Target, nitrogen regulatory protein GlnK1: MVAMKYVIAMIRPERLDAVKRELQKIEVSRLTVSSVSGYGAQKGYMEIYRAMEYDANLLEKIKIEIAVNDEFLEPTIEAIKTGAKGSDGYVGSGKIFVLPLENVIRIRTNETGPEAI

Starting design, a 73-residue minibinder: MLQIPYIEDGKQYYQDVDPDNKEEIRKAIEKLIRDAEEEGIEYDIFLSPDGREILAFFKDKNGKSWHARQYAN

Folding the sequences together gives this model.
């Protein structure tokens, strides 16, 4: 039975600190942060893609990845949503993808599953 | 090589693309988008700045979701 989820959030770069603060409030402090370019969900997508070849900074997003136990999934989602909200509301604030997470193994102790998170 | 998905007759396949060839990556992503749109599949595609990681999420018209995540070899 899967008791863990892998959360991938794509957010505006300027919202990263706010998202981290909200996650800290629920004691979620172990996350991976990286940069990506996003292509999707928008009408006129191919024209946007071609423009990106000439100006990569226009579509930069921050990708946050978090392994969570099931009971913390909804608080984590709410923390990310709250932190990602800009001064103009939720418009363009990003997306959260939730995947099943089969296993986690802590290398030092060989703890597995939820206890290894 | 980076494996970029494409879709034929509702099935997902992969093509090998040189991660240092931006034009080849562009063409592969354009094909994936055309394939998805032809079958009514919603998509979100994310490419790392160095072109060595692609992450794609899909949702078909029946609400079925799946994803592809590939790293360059």
């Amino acid at each position: 039975m899967v008791a863990m989820k892998y959360v991938i959030a794509m957010i505006r770069p300027e919202r990263l600190d706010a998202v981290k603060r909200e996650l800290q409030k629920i004691e979620v402090s172990r996350l991976t942060v990286s940069s990506v370019s996003g292509y999707g969900a928008q009408k006129g997508y191919m024209e946007i893609y071609r423009a990106m070849e000439y100006d990569a900074n226009l579509l930069e997003k921050i990708k946050i990845e978090i392994a969570v136990n099931d009971e913390f999934l909804e608080p984590t989602i709410e923390a990310i949503k709250t932190g990602a909200k800009g001064s103009d509301g939720y418009v363009g604030s990003g997306k959260i993808f939730v995947l099943p997470l089969e296993n986690v193994i802590r290398i030092r102790t060989n703890e597995t599953g939820p206890e290894a998170i | 090589m980076l494996q970029i998905p494409y879709i034929e007759d509702g099935k997902q396949y992969y093509q090998d693309v040189d991660p240092d060839n931006k034009e080849e990556i562009r063409k592969a992503i354009e094909k994936l988008i055309r394939d998805a749109e032809e079958e009514g599949i919603e998509y979100d595609i994310f490419l790392s700045p160095d072109g060595r990681e692609i992450l794609a999420f899909f949702k078909d018209k029946n609400g079925k979701s799946w994803h592809a995540r590939q790293y360059a070899n």

The site is a β-sheet surface of GlnK1 and an adjoining helical stretch. The binder's third strand pairs with the target backbone at Ser37, Tyr39 and Ala41. Its sheet covers target Ile8, Met10, Val36, Phe97 and Leu99, with salt bridges to target Lys63, Glu65 and Lys95, while its helix meets target Tyr45, Met46 and Tyr49. Nothing here is assayed: all structures and effects on binding are a model's predictions.

## Round 1: position 46

The binder receives tyrosine in place of Phe46, a third-strand residue resting on target Met10, Val36, Gly38 and Phe97. The variant ranks better and becomes the working design. Tyrosine touches the same residues, so the contacts do not reveal what its hydroxyl adds.

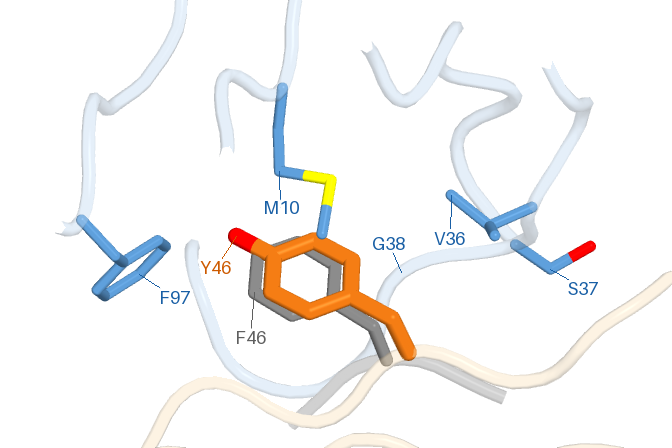
Tyrosine (orange) in place of binder Phe46 (gray), with target Met10, Val36, Gly38 and Phe97 (blue). Here and below, any dashes link polar atoms that lie close in one sampled model; a bond that most other predictions lack is treated as absent in the text.

## Round 2: positions 46 and 49

Phenylalanine goes in place of Tyr46, on the same patch, and asparagine in place of Pro49, a loop residue against target Ser35. Together they rank worse. Phe46 keeps the ring's contacts, and Asn49 adds a backbone hydrogen bond to target Ser35. Given round 1, losing the tyrosine is the likely cost.

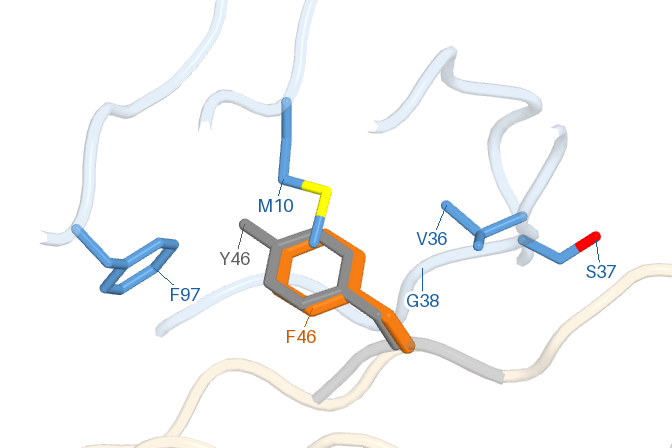
Phenylalanine in place of binder Tyr46, beside target Met10, Val36 and Phe97.

## Round 3: position 47

The edit is tyrosine in place of Leu47, whose backbone pairs with target Ser37. It is predicted to impair binding. The pairing survives and the ring gains contact with target Ser37, Tyr39 and Leu58, which leaves the loss unexplained: more contact need not mean a better design.

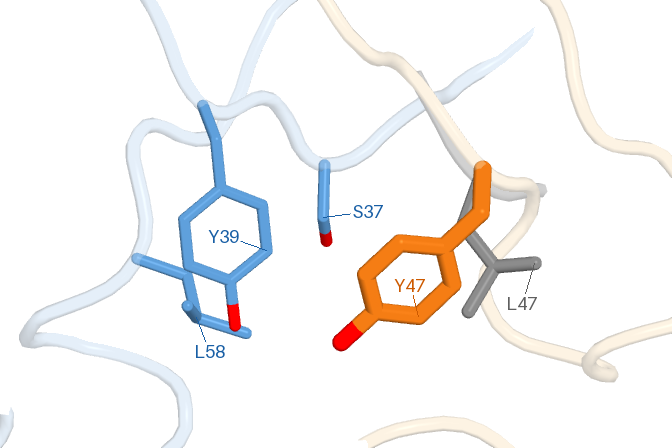
Tyrosine in place of binder Leu47, with target Ser37, Tyr39 and Leu58.

## Round 4: position 57

The fourth strand takes isoleucine in place of Phe57, which lies against target Phe97. The design ranks far worse, and the model cannot place it reliably. A shorter, branched side chain probably cannot reproduce the packing between two aromatic rings.

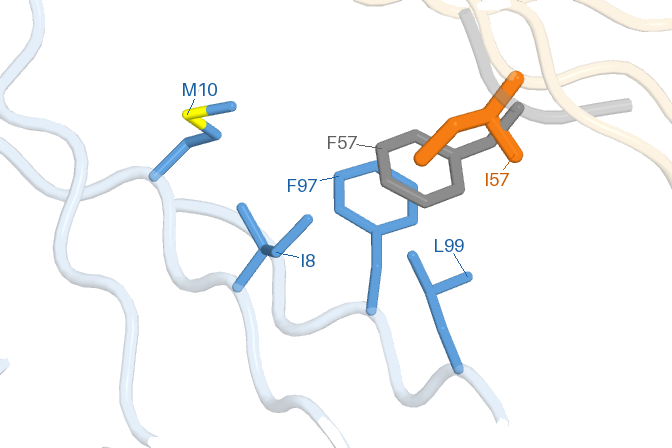
Isoleucine in place of binder Phe57, near target Ile8, Met10, Phe97 and Leu99.

## Round 5: position 69

Lysine is tried in place of Arg69, a fifth-strand residue that forms a salt bridge with target Glu65 near the like-charged target Lys63. The edit is predicted to be severely damaging. Lysine retains both relationships, so the contacts offer no explanation; arginine's longer reach and more diffuse charge may matter.

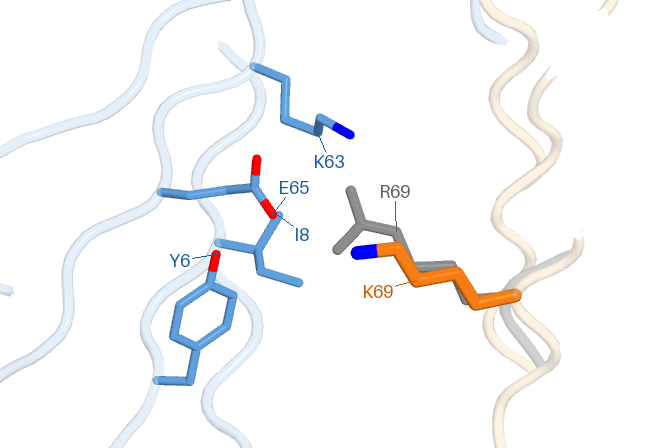
Lysine in place of binder Arg69, with target Lys63 and Glu65.

## Round 6: position 46

This round puts isoleucine in place of Tyr46, over target Met10, Val36, Gly38 and Phe97. It ranks far worse, and no dependable complex emerges. Glycine has no side chain, so target Gly38 plausibly leaves a space that a flat ring fills better than a branched chain.

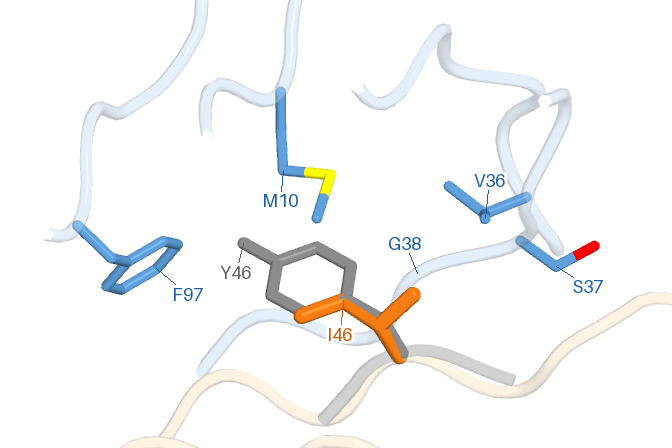
Isoleucine in place of binder Tyr46, near target Met10, Val36, Gly38 and Phe97.

## Round 7: positions 44 and 46

Methionine in place of Asp44 accompanies leucine in place of Tyr46. The aspartate touches target Phe97 and forms a salt bridge with target Lys95; the tyrosine covers the neighbouring patch. The pair is predicted to impair binding greatly, and the binder's placement becomes uncertain. Losing the charge, the ring or both could be responsible.

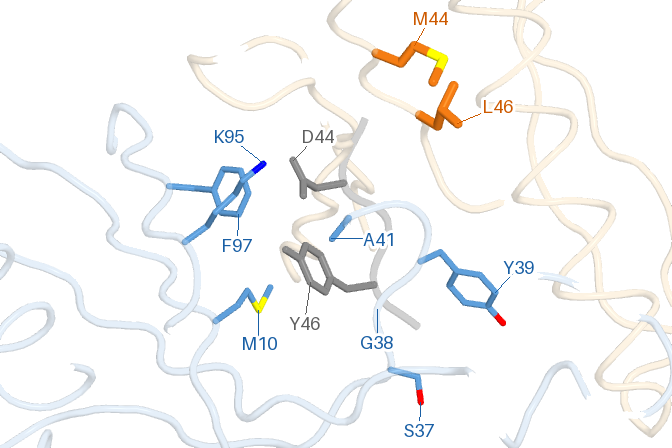
Methionine and leucine in place of binder Asp44 and Tyr46, overlaid on the earlier pose, with target Met10, Lys95 and Phe97.

## Round 8: position 55

Tryptophan goes in place of Leu55, which reaches from the fourth strand to target Ile8. The result ranks far worse and has no trustworthy bound structure. The large indole is probably too bulky for the space between the sheets.

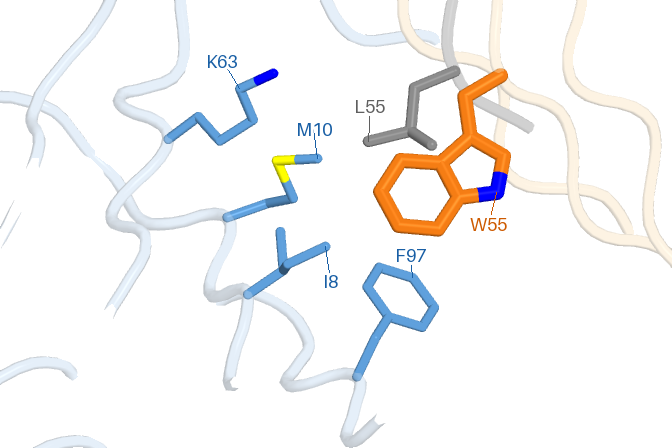
Tryptophan in place of binder Leu55, with target Ile8, Met10, Lys63 and Phe97.

## Round 9: position 8

The first strand receives phenylalanine in place of Glu8, which has no lasting target contact. The edit is predicted to be tolerated, with no real gain, and is not kept. The ring finds no steady partner either, which likely explains the indifference.

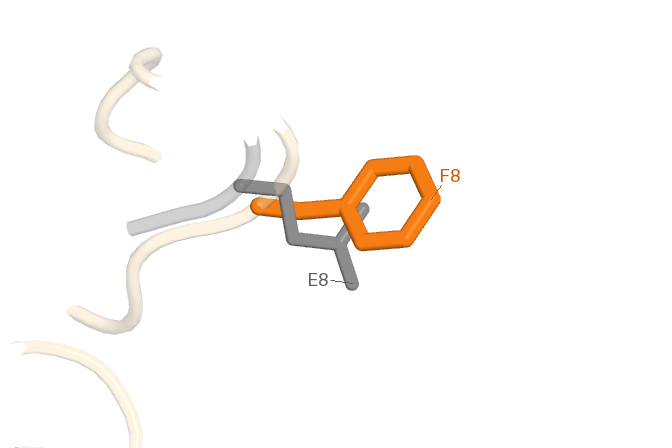
Phenylalanine in place of binder Glu8, with no target residue nearby.

## Round 10: positions 16 and 46

Glutamate in place of Asp16, off the interface on the second strand, comes with phenylalanine in place of Tyr46, on the patch around target Gly38. The combination ranks worse. Glu16 stays out of contact and Phe46 covers the same patch; as in round 2, the missing hydroxyl is the probable cause.

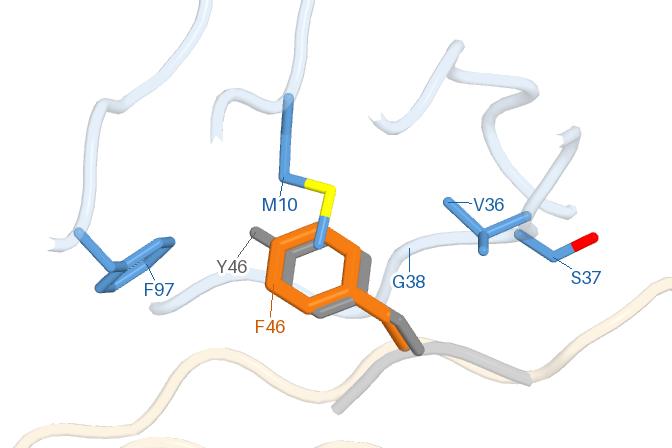
Phenylalanine in place of binder Tyr46, with target Met10, Val36, Gly38 and Phe97.

## Round 11: positions 43 and 49

The edits are alanine in place of Tyr43, which rests on target Gly40, and asparagine in place of Pro49, against target Ser35. They are predicted to be advantageous together, and both enter the working design. Ala43 only grazes target Tyr39 and Gly40, while Asn49 stays against target Ser35. These contacts do not account for the gain, and neither edit can be credited alone.

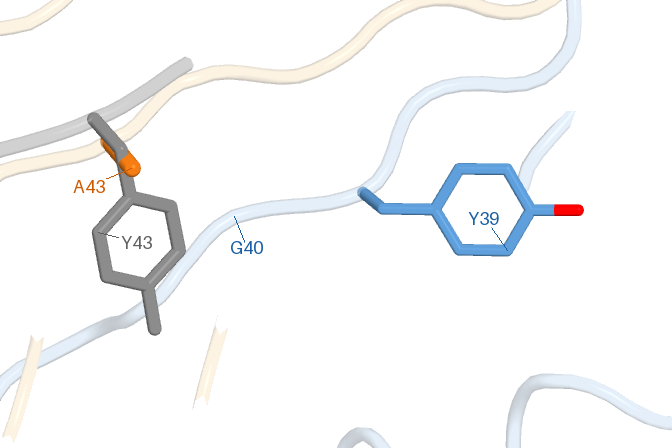
Alanine in place of binder Tyr43, beside target Tyr39 and Gly40.

## Round 12: position 37

The binder's helix takes arginine in place of Glu37, currently against target Met46. It ranks about the same and is not carried forward. Arg37 hydrogen-bonds to the backbone of target Ala41, while binder Glu23 comes near the like-charged target Glu53; the effects may cancel.

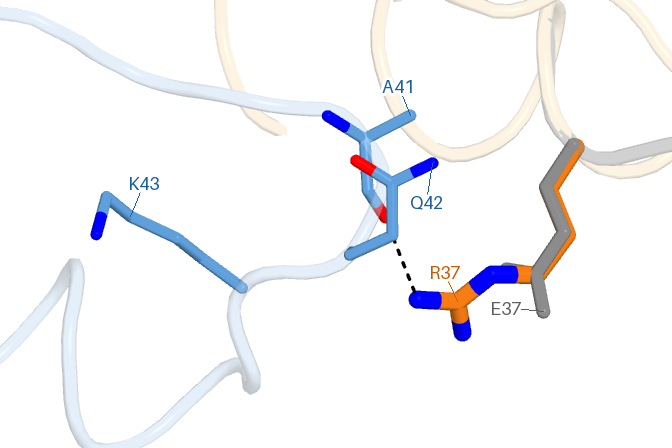
Arginine in place of binder Glu37, with the old binder overlaid on the new pose, near target Ala41, Gln42 and Lys43.

## Round 13: position 33

Leucine goes in place of Ile33, a helix residue that at this stage just brushes target Tyr39. The ranking is essentially unchanged, so isoleucine stays. Leucine meets target Ile48, apparently trading one modest nonpolar contact for another.

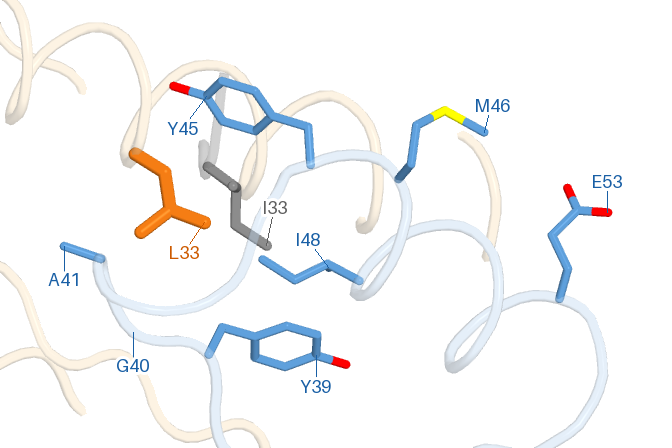
Leucine in place of binder Ile33, with target Tyr39, Tyr45 and Ile48.

## Round 14: position 30

The edit is leucine in place of Glu30, a helix residue with no persistent target contact in the working design. It is predicted to improve binding and is kept. Leu30 nestles against target Tyr45, Tyr49 and Met52. Binder Ile29 also gains target Met52, and binder Ile33 gains target Tyr45 and Ile48. Replacing a charge with a nonpolar group likely lets the two helical surfaces close into a hydrophobic cluster.

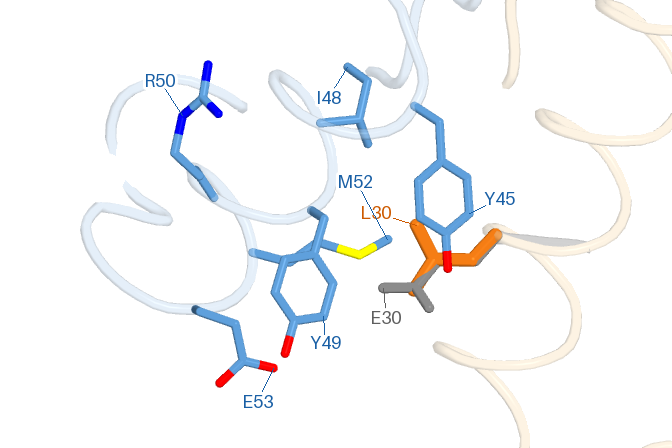
Leucine in place of binder Glu30, with target Tyr45, Ile48, Tyr49 and Met52.

## Round 15: position 14

The second strand receives phenylalanine in place of Tyr14, which lies away from the target. The design ranks about level, and tyrosine is retained. Phe14 is also out of contact; a hydrogen bond appears between binder Arg34 and target Tyr45, without evident benefit.

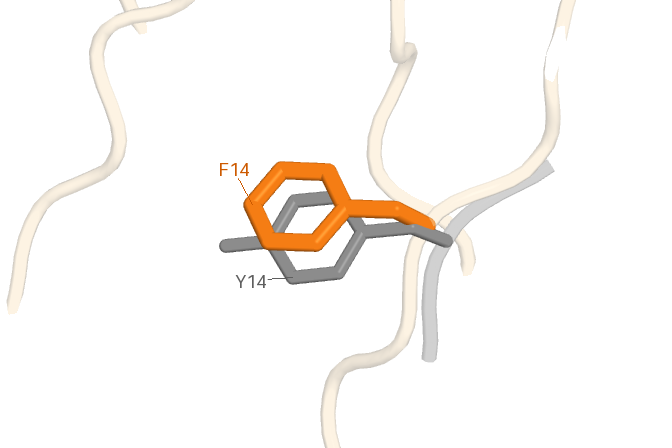
Phenylalanine in place of binder Tyr14, with no target residue close enough to show.

## Round 16: positions 30 and 43

Glutamate goes in place of Leu30, which contacts target Tyr45, Tyr49 and Met52, and arginine in place of Ala43, whose backbone pairs with target Ala41. The variant ranks far worse. Arg43 touches target Ala41 and hydrogen-bonds to its backbone, but Glu30 has no stable partner. Binder Ile29 loses target Met52, and binder Arg34 and Glu37 lose target Tyr45. Round 14 suggests that breaking the cluster is costly, though arginine may add to the damage.

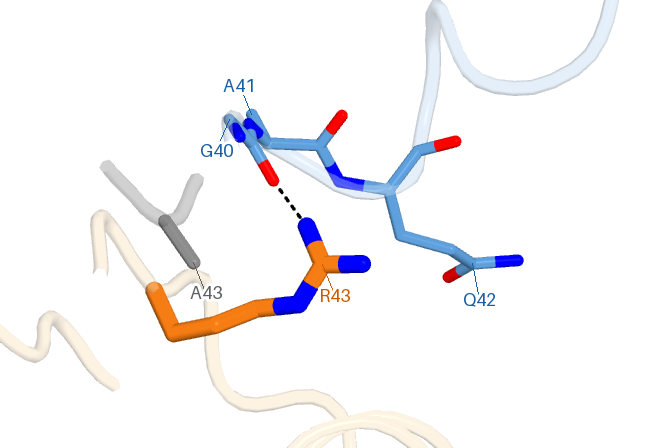
Arginine in place of binder Ala43, beside target Gly40, Ala41 and Gln42.

## Round 17: position 46

Lysine is tried in place of Tyr46, the ring on target Met10, Val36, Gly38 and Phe97. Binding is predicted to be severely impaired, and the model settles on no clear arrangement. A flexible, charged chain presumably suits this largely nonpolar patch poorly.

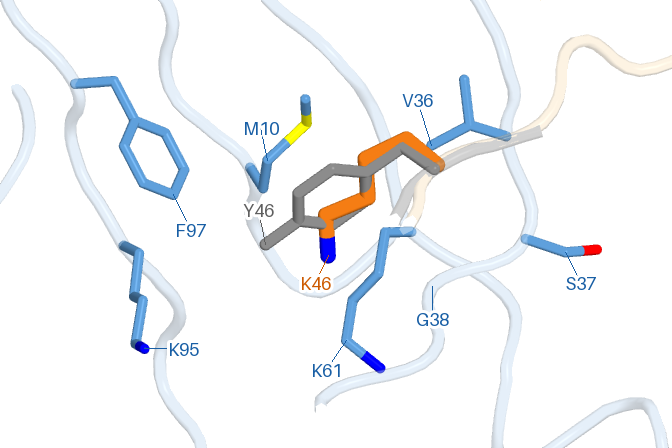
Lysine in place of binder Tyr46, overlaid on the earlier pose, with target Met10, Val36, Lys61, Lys95 and Phe97.

## Round 18: position 15

The edit is valine in place of Gln15, a second-strand residue outside the interface. It is predicted to be neutral and is not adopted. Valine likewise stays clear of the target, and binder Ile33 loses contact with target Tyr45 at no apparent cost.

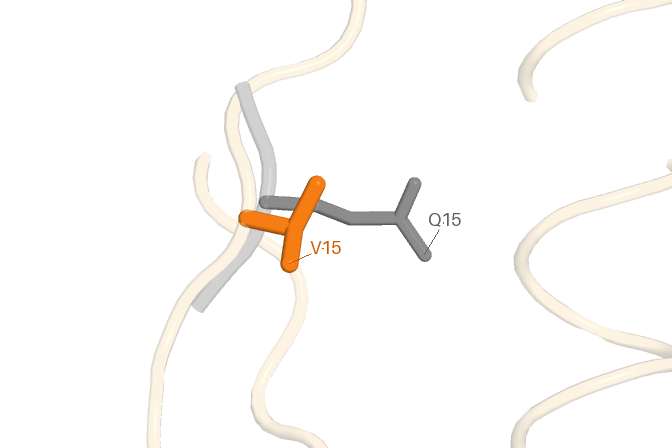
Valine in place of binder Gln15, with no target residue in range.

## Round 19: position 46

Threonine goes in place of Tyr46, which covers target Met10, Val36, Gly38 and Phe97. It ranks far worse, with no reliable placement on the target. A hydroxyl without the aromatic ring appears insufficient.

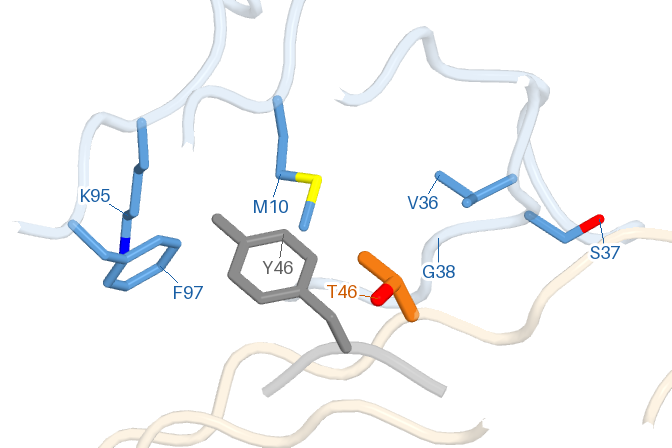
Threonine in place of binder Tyr46, near target Met10, Val36, Gly38 and Phe97.

## The resulting design

Best design overall: MLQIPYIEDGKQYYQDVDPDNKEEIRKAILKLIRDAEEEGIEADIYLSNDGREILAFFKDKNGKSWHARQYAN

It carries leucine in place of Glu30, alanine in place of Tyr43, tyrosine in place of Phe46 and asparagine in place of Pro49. It ranks far better than the start, and its interface is predicted with confidence.

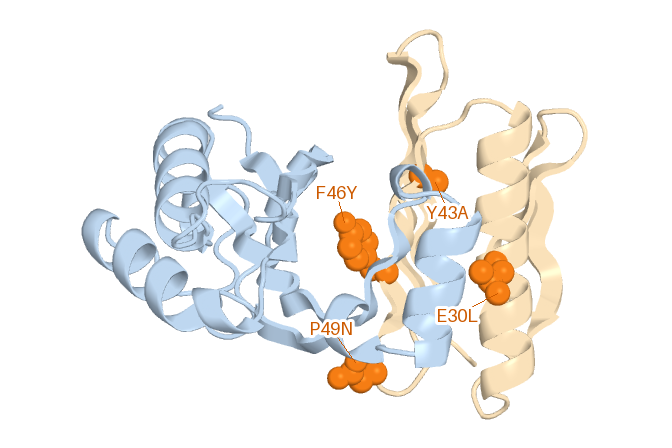
The final complex, with the target pale blue, the binder pale orange and the side chains that differ from the start as orange spheres.

## What GlnK1 wants from a binder

The predictions favor a binder whose residues 43 to 49 pair, backbone to backbone, with target Ser35, Ser37, Tyr39 and Ala41. Binder position 46 needs an aromatic ring, tyrosine ahead of phenylalanine, over target Met10, Val36, Gly38 and Phe97. Binder Ala43 and Asn49 are favored as a pair, and leucine is preferred to tyrosine at 47.

Across the sheet, the model prefers binder Phe57 on target Phe97, the moderately sized Leu55 on target Ile8, and Arg69 at target Glu65. The salt bridge from binder Asp44 to target Lys95 may matter too, though it is never tested alone. On the binder's helix, a nonpolar Leu30, flanked by Ile29 and Ile33, engages target Tyr45, Ile48, Tyr49 and Met52.

The predictions argue against a nonaromatic residue at binder position 46, losing the ring at 57, tryptophan's bulk at 55, lysine at 69 and glutamate at 30. The edits away from the interface, at 8, 14 and 15, offer no predicted gain.